A tryptophan, the only loop residue in an otherwise helical site, marks the surface addressed here on a sulfite reductase from unclassified Desulfobacterales. The binder is a 123-residue nanobody, numbered sequentially rather than by an antibody scheme. All structures and binding changes are computed, and none is confirmed by measurement.

Target sequence: MPTVEYEGKTFTVDEDGFIDNFENWSPEWVRYVKTVEGIEELNDEHHKCVDFLQEYYKKNGIAPMVRVFSKVTGYKLKHIYELFPSGPGKGACKMAGLPKPTGCV

Starting binder: QVQLQESGGGLVQAGGSLRVSCAASGRTKSIGATAWFRQAPGKEREFLAAMTPSEMTEYGDSVRGRFTISRDYAKNSVDLQLDGLRPEDTAVYYCAASLSFLGLGIEEKYQYWGQGTQVTVSS

Modelled complex:
């Protein structure tokens, strides 16, 4: 699988750019995906989304449905796209180090 | 399953600086927040700062601008830099961890606590 080096960290990624092992996630990955998404500055809303997704995945072993993501954060889908141009799955879940979603995220 | 160990406490003169460090071991990937609190004799425990896994931070009002929470990559620790220390900053400084990123300043959300490190600021 291909590798990405960013800020002194090396990550193995799949063909869609998702980290291959959640256990290798670190804050450097967040900043790498920030650059890929073209996000100029990460704010508290980005961090809350990433931290929520990580907590949910740690508890449940899967990414949340978009409805759950939206309900818990209080962010409507439109706002999630404003925060993450590639959306809740390819943007937010990727940044959080979750596997490529197979459901509605 | 998470163990926390503080270090870096000591005696320092007023106006001085000190860095306290929190090392976590065990199931550290389950941590949703790491925080620093302090407790002076006869006072309630006070929230100082917290950091989430994505490095979002929150500070207590009394220490904003003087204390800085950060991750030390070399030590793999969550540190609190204490600047502009005053005698009233004398306290035991505690590291705490929660499994949730919510309620960062809420003491009751923290399930794991270190033993504390004494910081004494002389006049």
């Amino acid at each position: 699988m291909p590798t990405v080096e960013y800020e002194g960290k090396t990550f193995t990624v799949d063909e869609d750019g998702f980290i291959d092992n959640f256990e290798n996630w670190s804050p450097e990955w967040v900043r790498y995906v920030k650059t890929v998404e073209g996000i100029e500055e990460l704010n508290d809303e980005h961090h809350k989304c990433v931290d929520f997704l990580q907590e949910y995945y740690k508890k449940n072993g899967i990414a949340p449905m978009v409805r759950v993501f939206s309900k818990v954060t209080g962010y409507k889908l439109k706002h999630i796209y404003e925060l993450f141009p590639s959306g809740p799955g390819k943007g937010a879940c990727k940044m959080a180090g979750l596997p490529k979603p197979t459901g509605c995220v | 399953q998470v163990q926390l160990q503080e270090s870096g406490g000591g005696l320092v003169q007023a106006g001085g600086s000190l860095r306290v460090s929190c090392a976590a071991s065990g199931r550290t990937k389950s941590i949703g927040a790491t925080a620093w609190f302090r407790q002076a004799p006869g006072k309630e425990r006070e929230f100082l700062a917290a950091m989430t896994p994505s490095e979002m931070t929150e500070y207590g009002d009394s220490v904003r601008g003087r204390f800085t929470i950060s991750r030390d990559y070399a030590k793999n620790s969550v540190d609190l830099q204490l600047d502009g220390l005053r005698p009233e900053d004398t306290a035991v400084y505690y590291c705490a961890a929660s499994l949730s990123f919510l309620g960062l300043g809420i003491e009751e959300k923290y399930q794991y606590w270190g033993q504390g490190t004494q910081v004494t600021v002389s006049s």

Each variant mutates the baseline, the best binder so far.

With M to R at position 56, the predicted interaction is weakened. This CDR2 methionine lies against target D44 and H47. The arginine variant cannot be placed reliably, so its contacts offer no explanation, and the baseline stands.

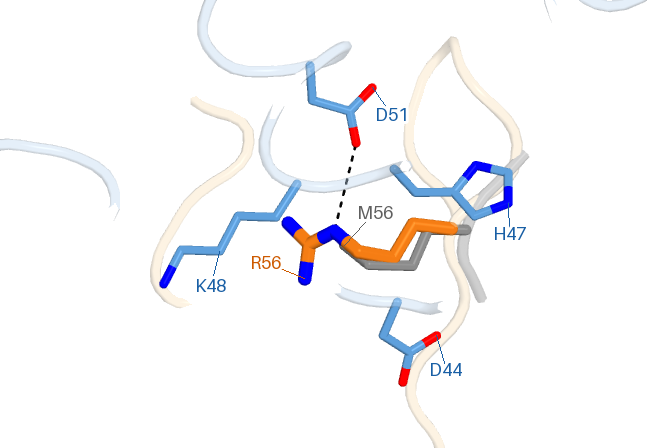
M to R at position 56, with the old side chain gray, the new one orange, and target D44, H47, K48 and D51 blue. Each close-up shows one of several predicted models, with close polar atoms joined by dashes; some don't hold up in repeat predictions, and the text doesn't count them.

Combining E to Q at position 55, M to Y at 56, L to F at 99 and S to F at 100 gives much weaker predicted engagement. No dependable pose emerges. Possible costs include binder E55's salt bridge to target R31 and binder S100's hydrogen bond to target E55.

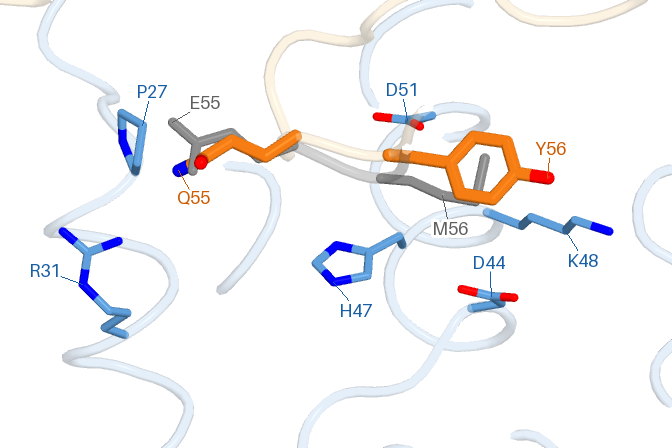
M to Y at position 56 and E to Q at 55, with target P27, R31, D44 and H47.

P to M at position 53 improves predicted affinity. The CDR2 proline touches target W25; methionine keeps that contact and adds target Q54, plausibly through its longer, flexible side chain. This variant becomes the baseline.

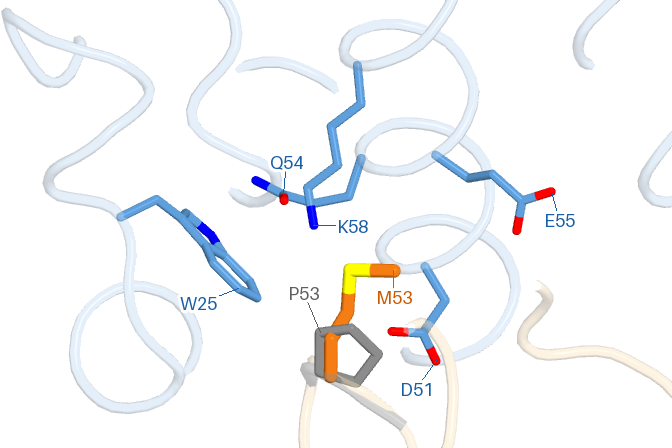
P to M at position 53, with target W25 and Q54.

When M to R at position 56 is made on this baseline, the modelled interaction is greatly weakened. Methionine's packing against target D44 and H47 is again given up, with no trustworthy structure to show what replaces it. M56 stays.

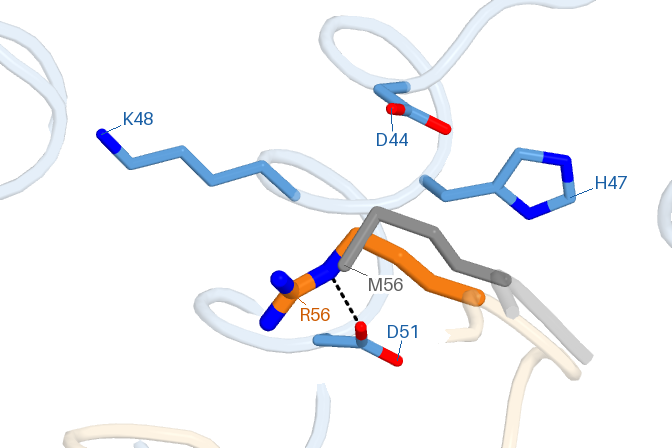
M to R at position 56, with target D44, H47, K48 and D51.

The variant with K to L at position 29 is predicted to engage less strongly than the baseline and is set aside. In CDR1, leucine keeps the backbone hydrogen bond to target K58 and meets target E23, while binder I31 gains a backbone bond to K58. Binder M53 loses target Q54, which may offset these gains.

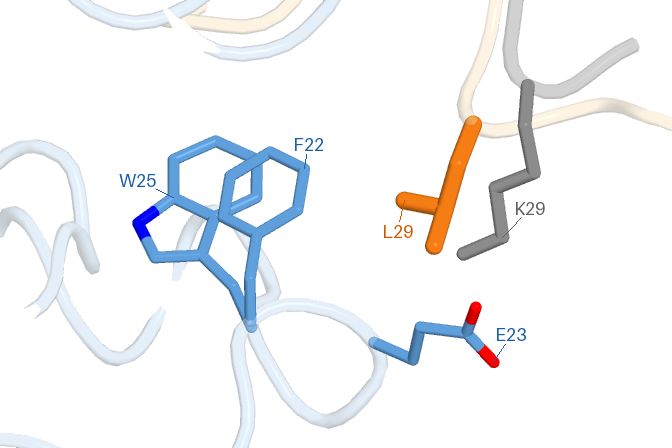
K to L at position 29, with target F22, E23 and W25.

Together, K to Q at position 29, I to E at 31, E to L at 55 and F to H at 101 sharply reduce predicted affinity. The pose is uncertain, but leucine cannot form a salt bridge with target R31, and histidine may poorly replace the CDR3 phenylalanine against target K48, D51, F52 and E55.

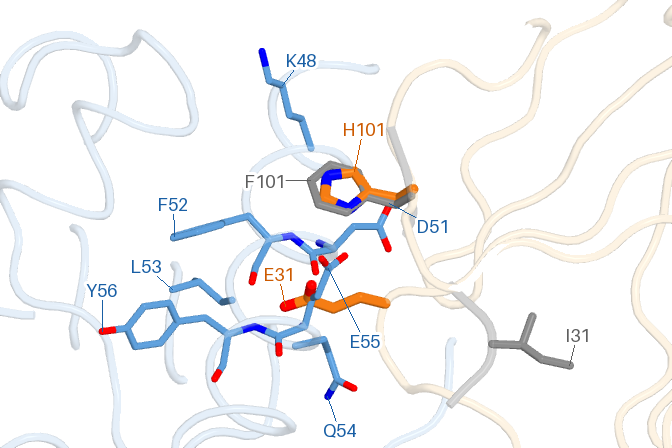
F to H at position 101 and I to E at 31, overlaid on the earlier pose, with target D51, F52 and E55.

With M to P at position 53, M to K at 56, E to K at 58 and K to E at 109, the computed interaction is much weaker and the pose unresolved. Binder positions 58 and 109 have no stable target contacts in the baseline, so losing both packing methionines is the likelier cause.

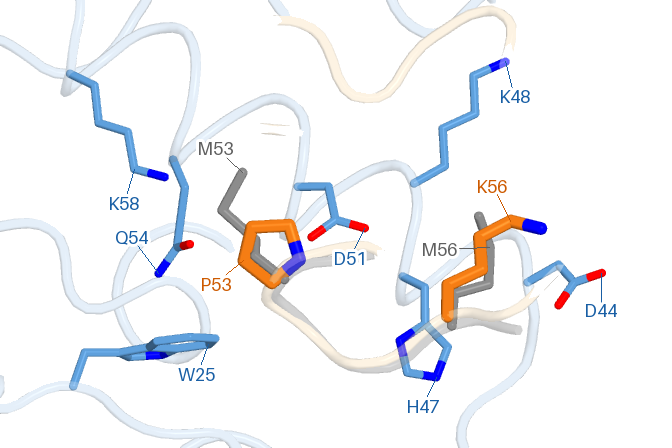
M to P at position 53 and M to K at 56, with target W25, D44, H47 and Q54.

The variant carrying K to S at position 29, T to A at 52, E to A at 55 and F to Y at 101 is expected to engage far less strongly. Its placement is unclear, but the alanines remove a hydroxyl bonded to target D51 and a carboxylate paired with target R31.

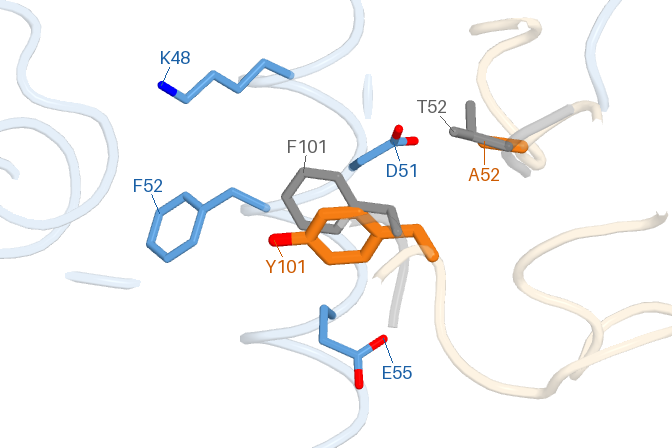
F to Y at position 101 and T to A at 52, with target K48, D51, F52 and E55.

K to F at position 29, S to N at 30, M to D at 53 and M to R at 56 jointly cause a large drop in predicted affinity. Aspartate may be a poor partner for the ring of target W25, although without a reliable structure the cause remains open.

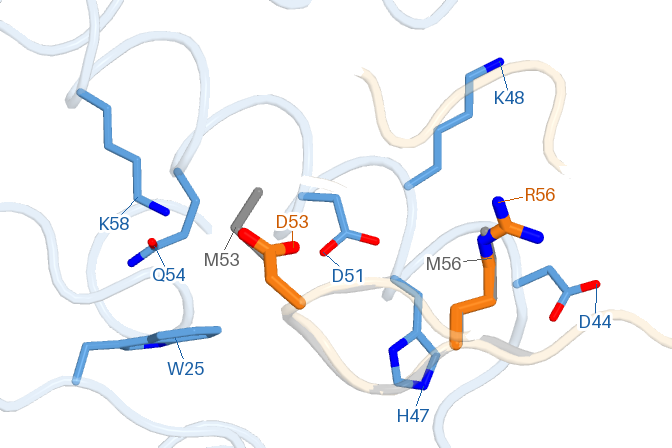
M to R at position 56 and M to D at 53, overlaid on the earlier pose, with target W25, D44, H47 and Q54.

With K to L at position 29, M to R at 56, F to Y at 101 and L to F at 102, the predicted interaction is greatly strengthened, and all four mutations enter the baseline. Binder R56 leaves target D44, lies along H47 and K48, and forms a salt bridge with D51. Binder Y101, with its added hydroxyl, gives up target K48 and F52 and hydrogen-bonds to Q54 and K58. Binder F102 covers target D51 and F52, whereas leucine made no lasting contact.

In CDR1, L29 rests on target F22 and E23, and I31 gains a backbone bond to target K58. Binder M53 loses target Q54, and binder S54 loses its backbone bond to target D51. Since the mutations at 29 and 56 are each unfavorable alone, their value probably depends on the CDR3 changes, though no single mutation can be credited.

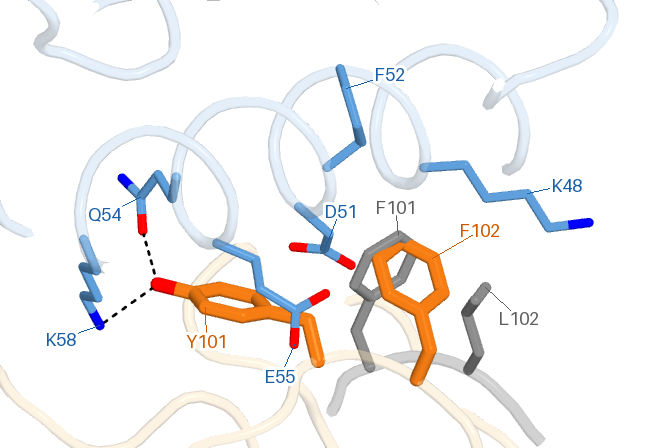
F to Y at position 101 and L to F at 102, with target D51, F52, Q54 and K58.

The variant with F to G at position 102 is modelled as engaging less strongly than the new baseline. Glycine has no side chain to cover target D51 and F52, suggesting that the ring's packing contributes. F102 is kept.

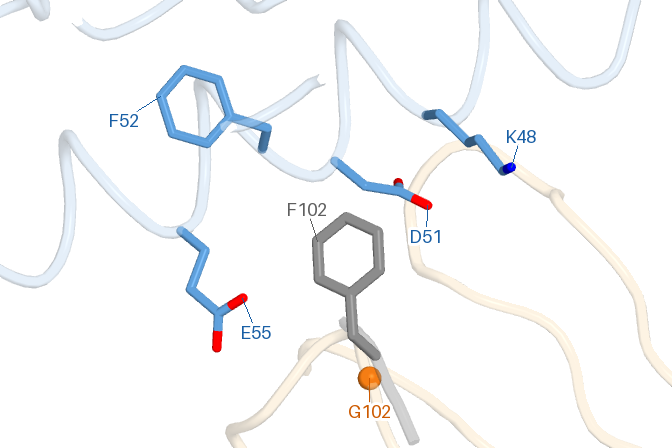
F to G at position 102, with target D51 and F52.

L to F at position 29, S to R at 30, M to S at 53 and L to P at 99 together lower predicted affinity. Binder F29 keeps target E23 but loses F22, and binder S53 trades packing on target W25 for a hydrogen bond to Q54. Binder Y73 also loses target E28, and binder S100 its bond to target E55, so the cost may be distributed.

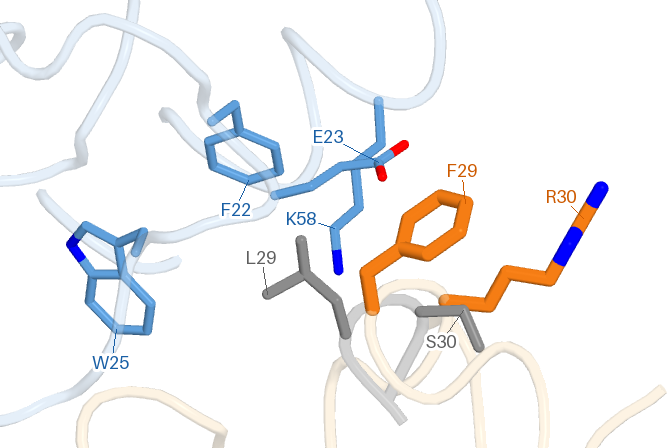
L to F at position 29 and S to R at 30, with target F22, E23 and K58.

With S to K at position 30, T to E at 52, R to K at 56 and Y to I at 101, the modelled interaction is severely weakened and has no settled geometry. Glutamate may repel target D51, threonine's hydrogen-bond partner, and isoleucine cannot reproduce tyrosine's bonds to target Q54 and K58.

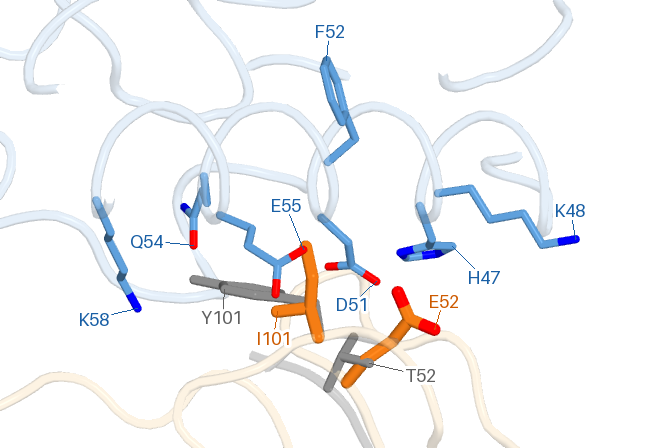
Y to I at position 101 and T to E at 52, overlaid on the earlier pose, with target D51, Q54 and K58.

The variant with S to Y at position 30, G to Y at 32, R to E at 56 and Y to N at 101 is predicted to engage much less strongly. Its pose is doubtful, but likely costs are the charge reversal beside target D51 and the loss of the ring lying across target Q54, E55 and K58.

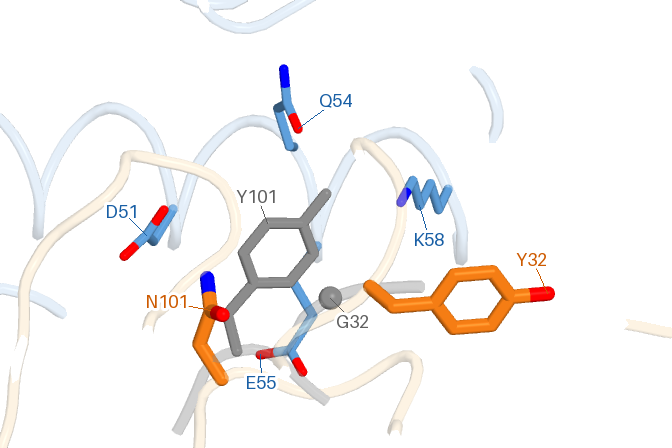
Y to N at position 101 and G to Y at 32, overlaid on the earlier pose, with target D51, Q54, E55 and K58.

Combining L to F at position 29, S to H at 30, S to G at 54 and L to V at 99 greatly reduces computed affinity. Contacts at binder positions 29, 30 and 99 hold, but glycine loses serine's hydrogen bonds to target H47 and D51 and its packing on V50. Binder M53 loses target W25, and binder Y73 loses target E28 and its bond to R31, although binder F102 gains target E55. This suggests an anchoring role for S54, without isolating it.

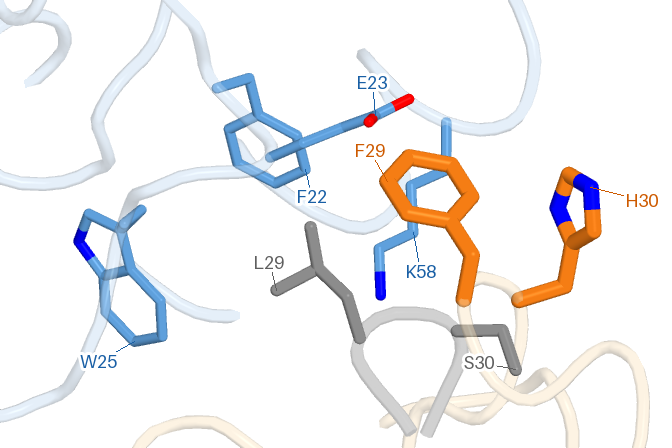
L to F at position 29 and S to H at 30, with target F22, E23 and K58.

With S to Q at position 30, T to R at 52, S to Y at 54 and R to N at 56, the predicted interaction is far weaker, and no credible complex results. The CDR2 side chains that bond to target D51 are all replaced, and the bulkier residues at 52 and 54 may not fit.

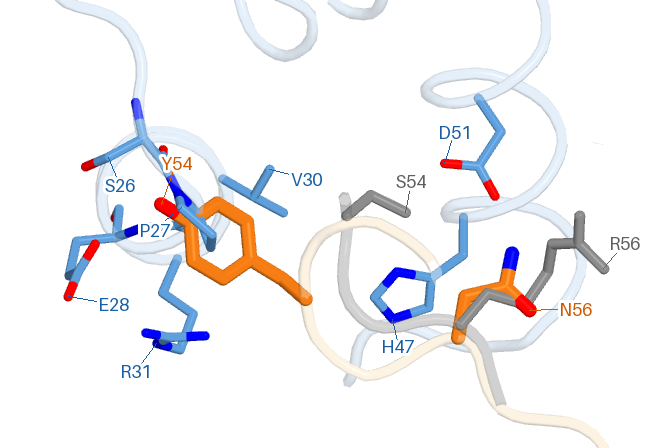
S to Y at position 54 and R to N at 56, overlaid on the earlier pose, with target P27, R31, H47 and D51.

The variant with R to Y at position 56 is expected to engage far less strongly than the baseline. Tyrosine lies against target D44 and H47, as methionine did, and the salt bridge to D51 disappears. Binder S54 regains its backbone bond to D51, but binder Y101 picks up target F52 and loses its bonds to Q54 and K58. Positions 56 and 101 therefore appear coupled.

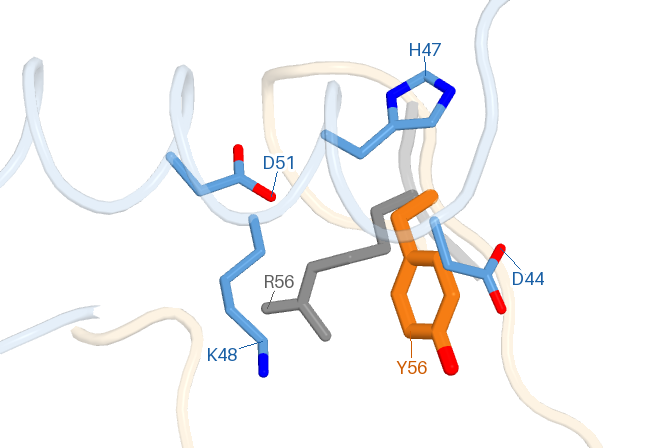
R to Y at position 56, with target D44, H47, K48 and D51.

Y to D at position 101 sharply weakens predicted affinity and leaves the pose undetermined. A short carboxylate replaces the ring bonded to target Q54 and K58, and is probably repelled by target D51 and E55.

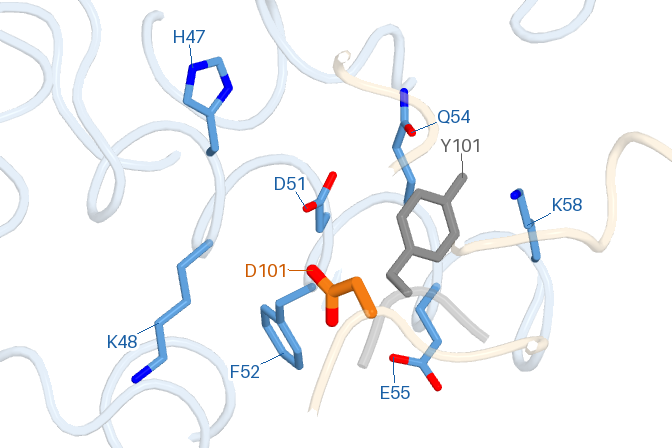
Y to D at position 101, with target D51, Q54, E55 and K58.

The best design carries K to L at position 29, P to M at 53, M to R at 56, F to Y at 101 and L to F at 102. It has a confidently modelled interface and is predicted to bind far better than the starting binder.

Final binder: QVQLQESGGGLVQAGGSLRVSCAASGRTLSIGATAWFRQAPGKEREFLAAMTMSERTEYGDSVRGRFTISRDYAKNSVDLQLDGLRPEDTAVYYCAASLSYFGLGIEEKYQYWGQGTQVTVSS

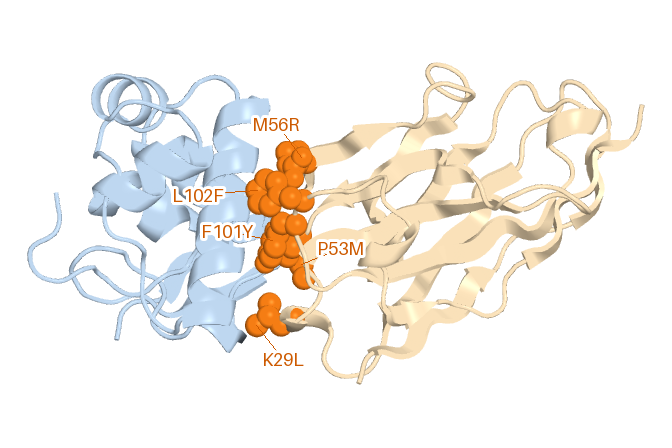
The final complex, with the target pale blue, the binder pale orange and side chains that differ from the start as orange spheres.

The predictions favor a binder that surrounds target D51 with small hydroxyl residues at positions 52 and 54 and arginine at 56. That arginine is favored only in the design that also has tyrosine at 101, bonding to target Q54 and K58, and phenylalanine at 102, covering target F52. Around this center, methionine at 53 suits target W25, binder E55 and Y73 hold target R31, and binder S100 bonds to target E55. The CDR1 backbone engages target K58, although leucine at 29 has no demonstrated benefit of its own.

The predictions disfavor aspartate at 101, glycine at 102 and tyrosine at 56. Less certainly, because the mutations come in groups, they also disfavor acidic residues at 52, 53 or 56, replacement of S54, and loss of the negative charge at binder position 55.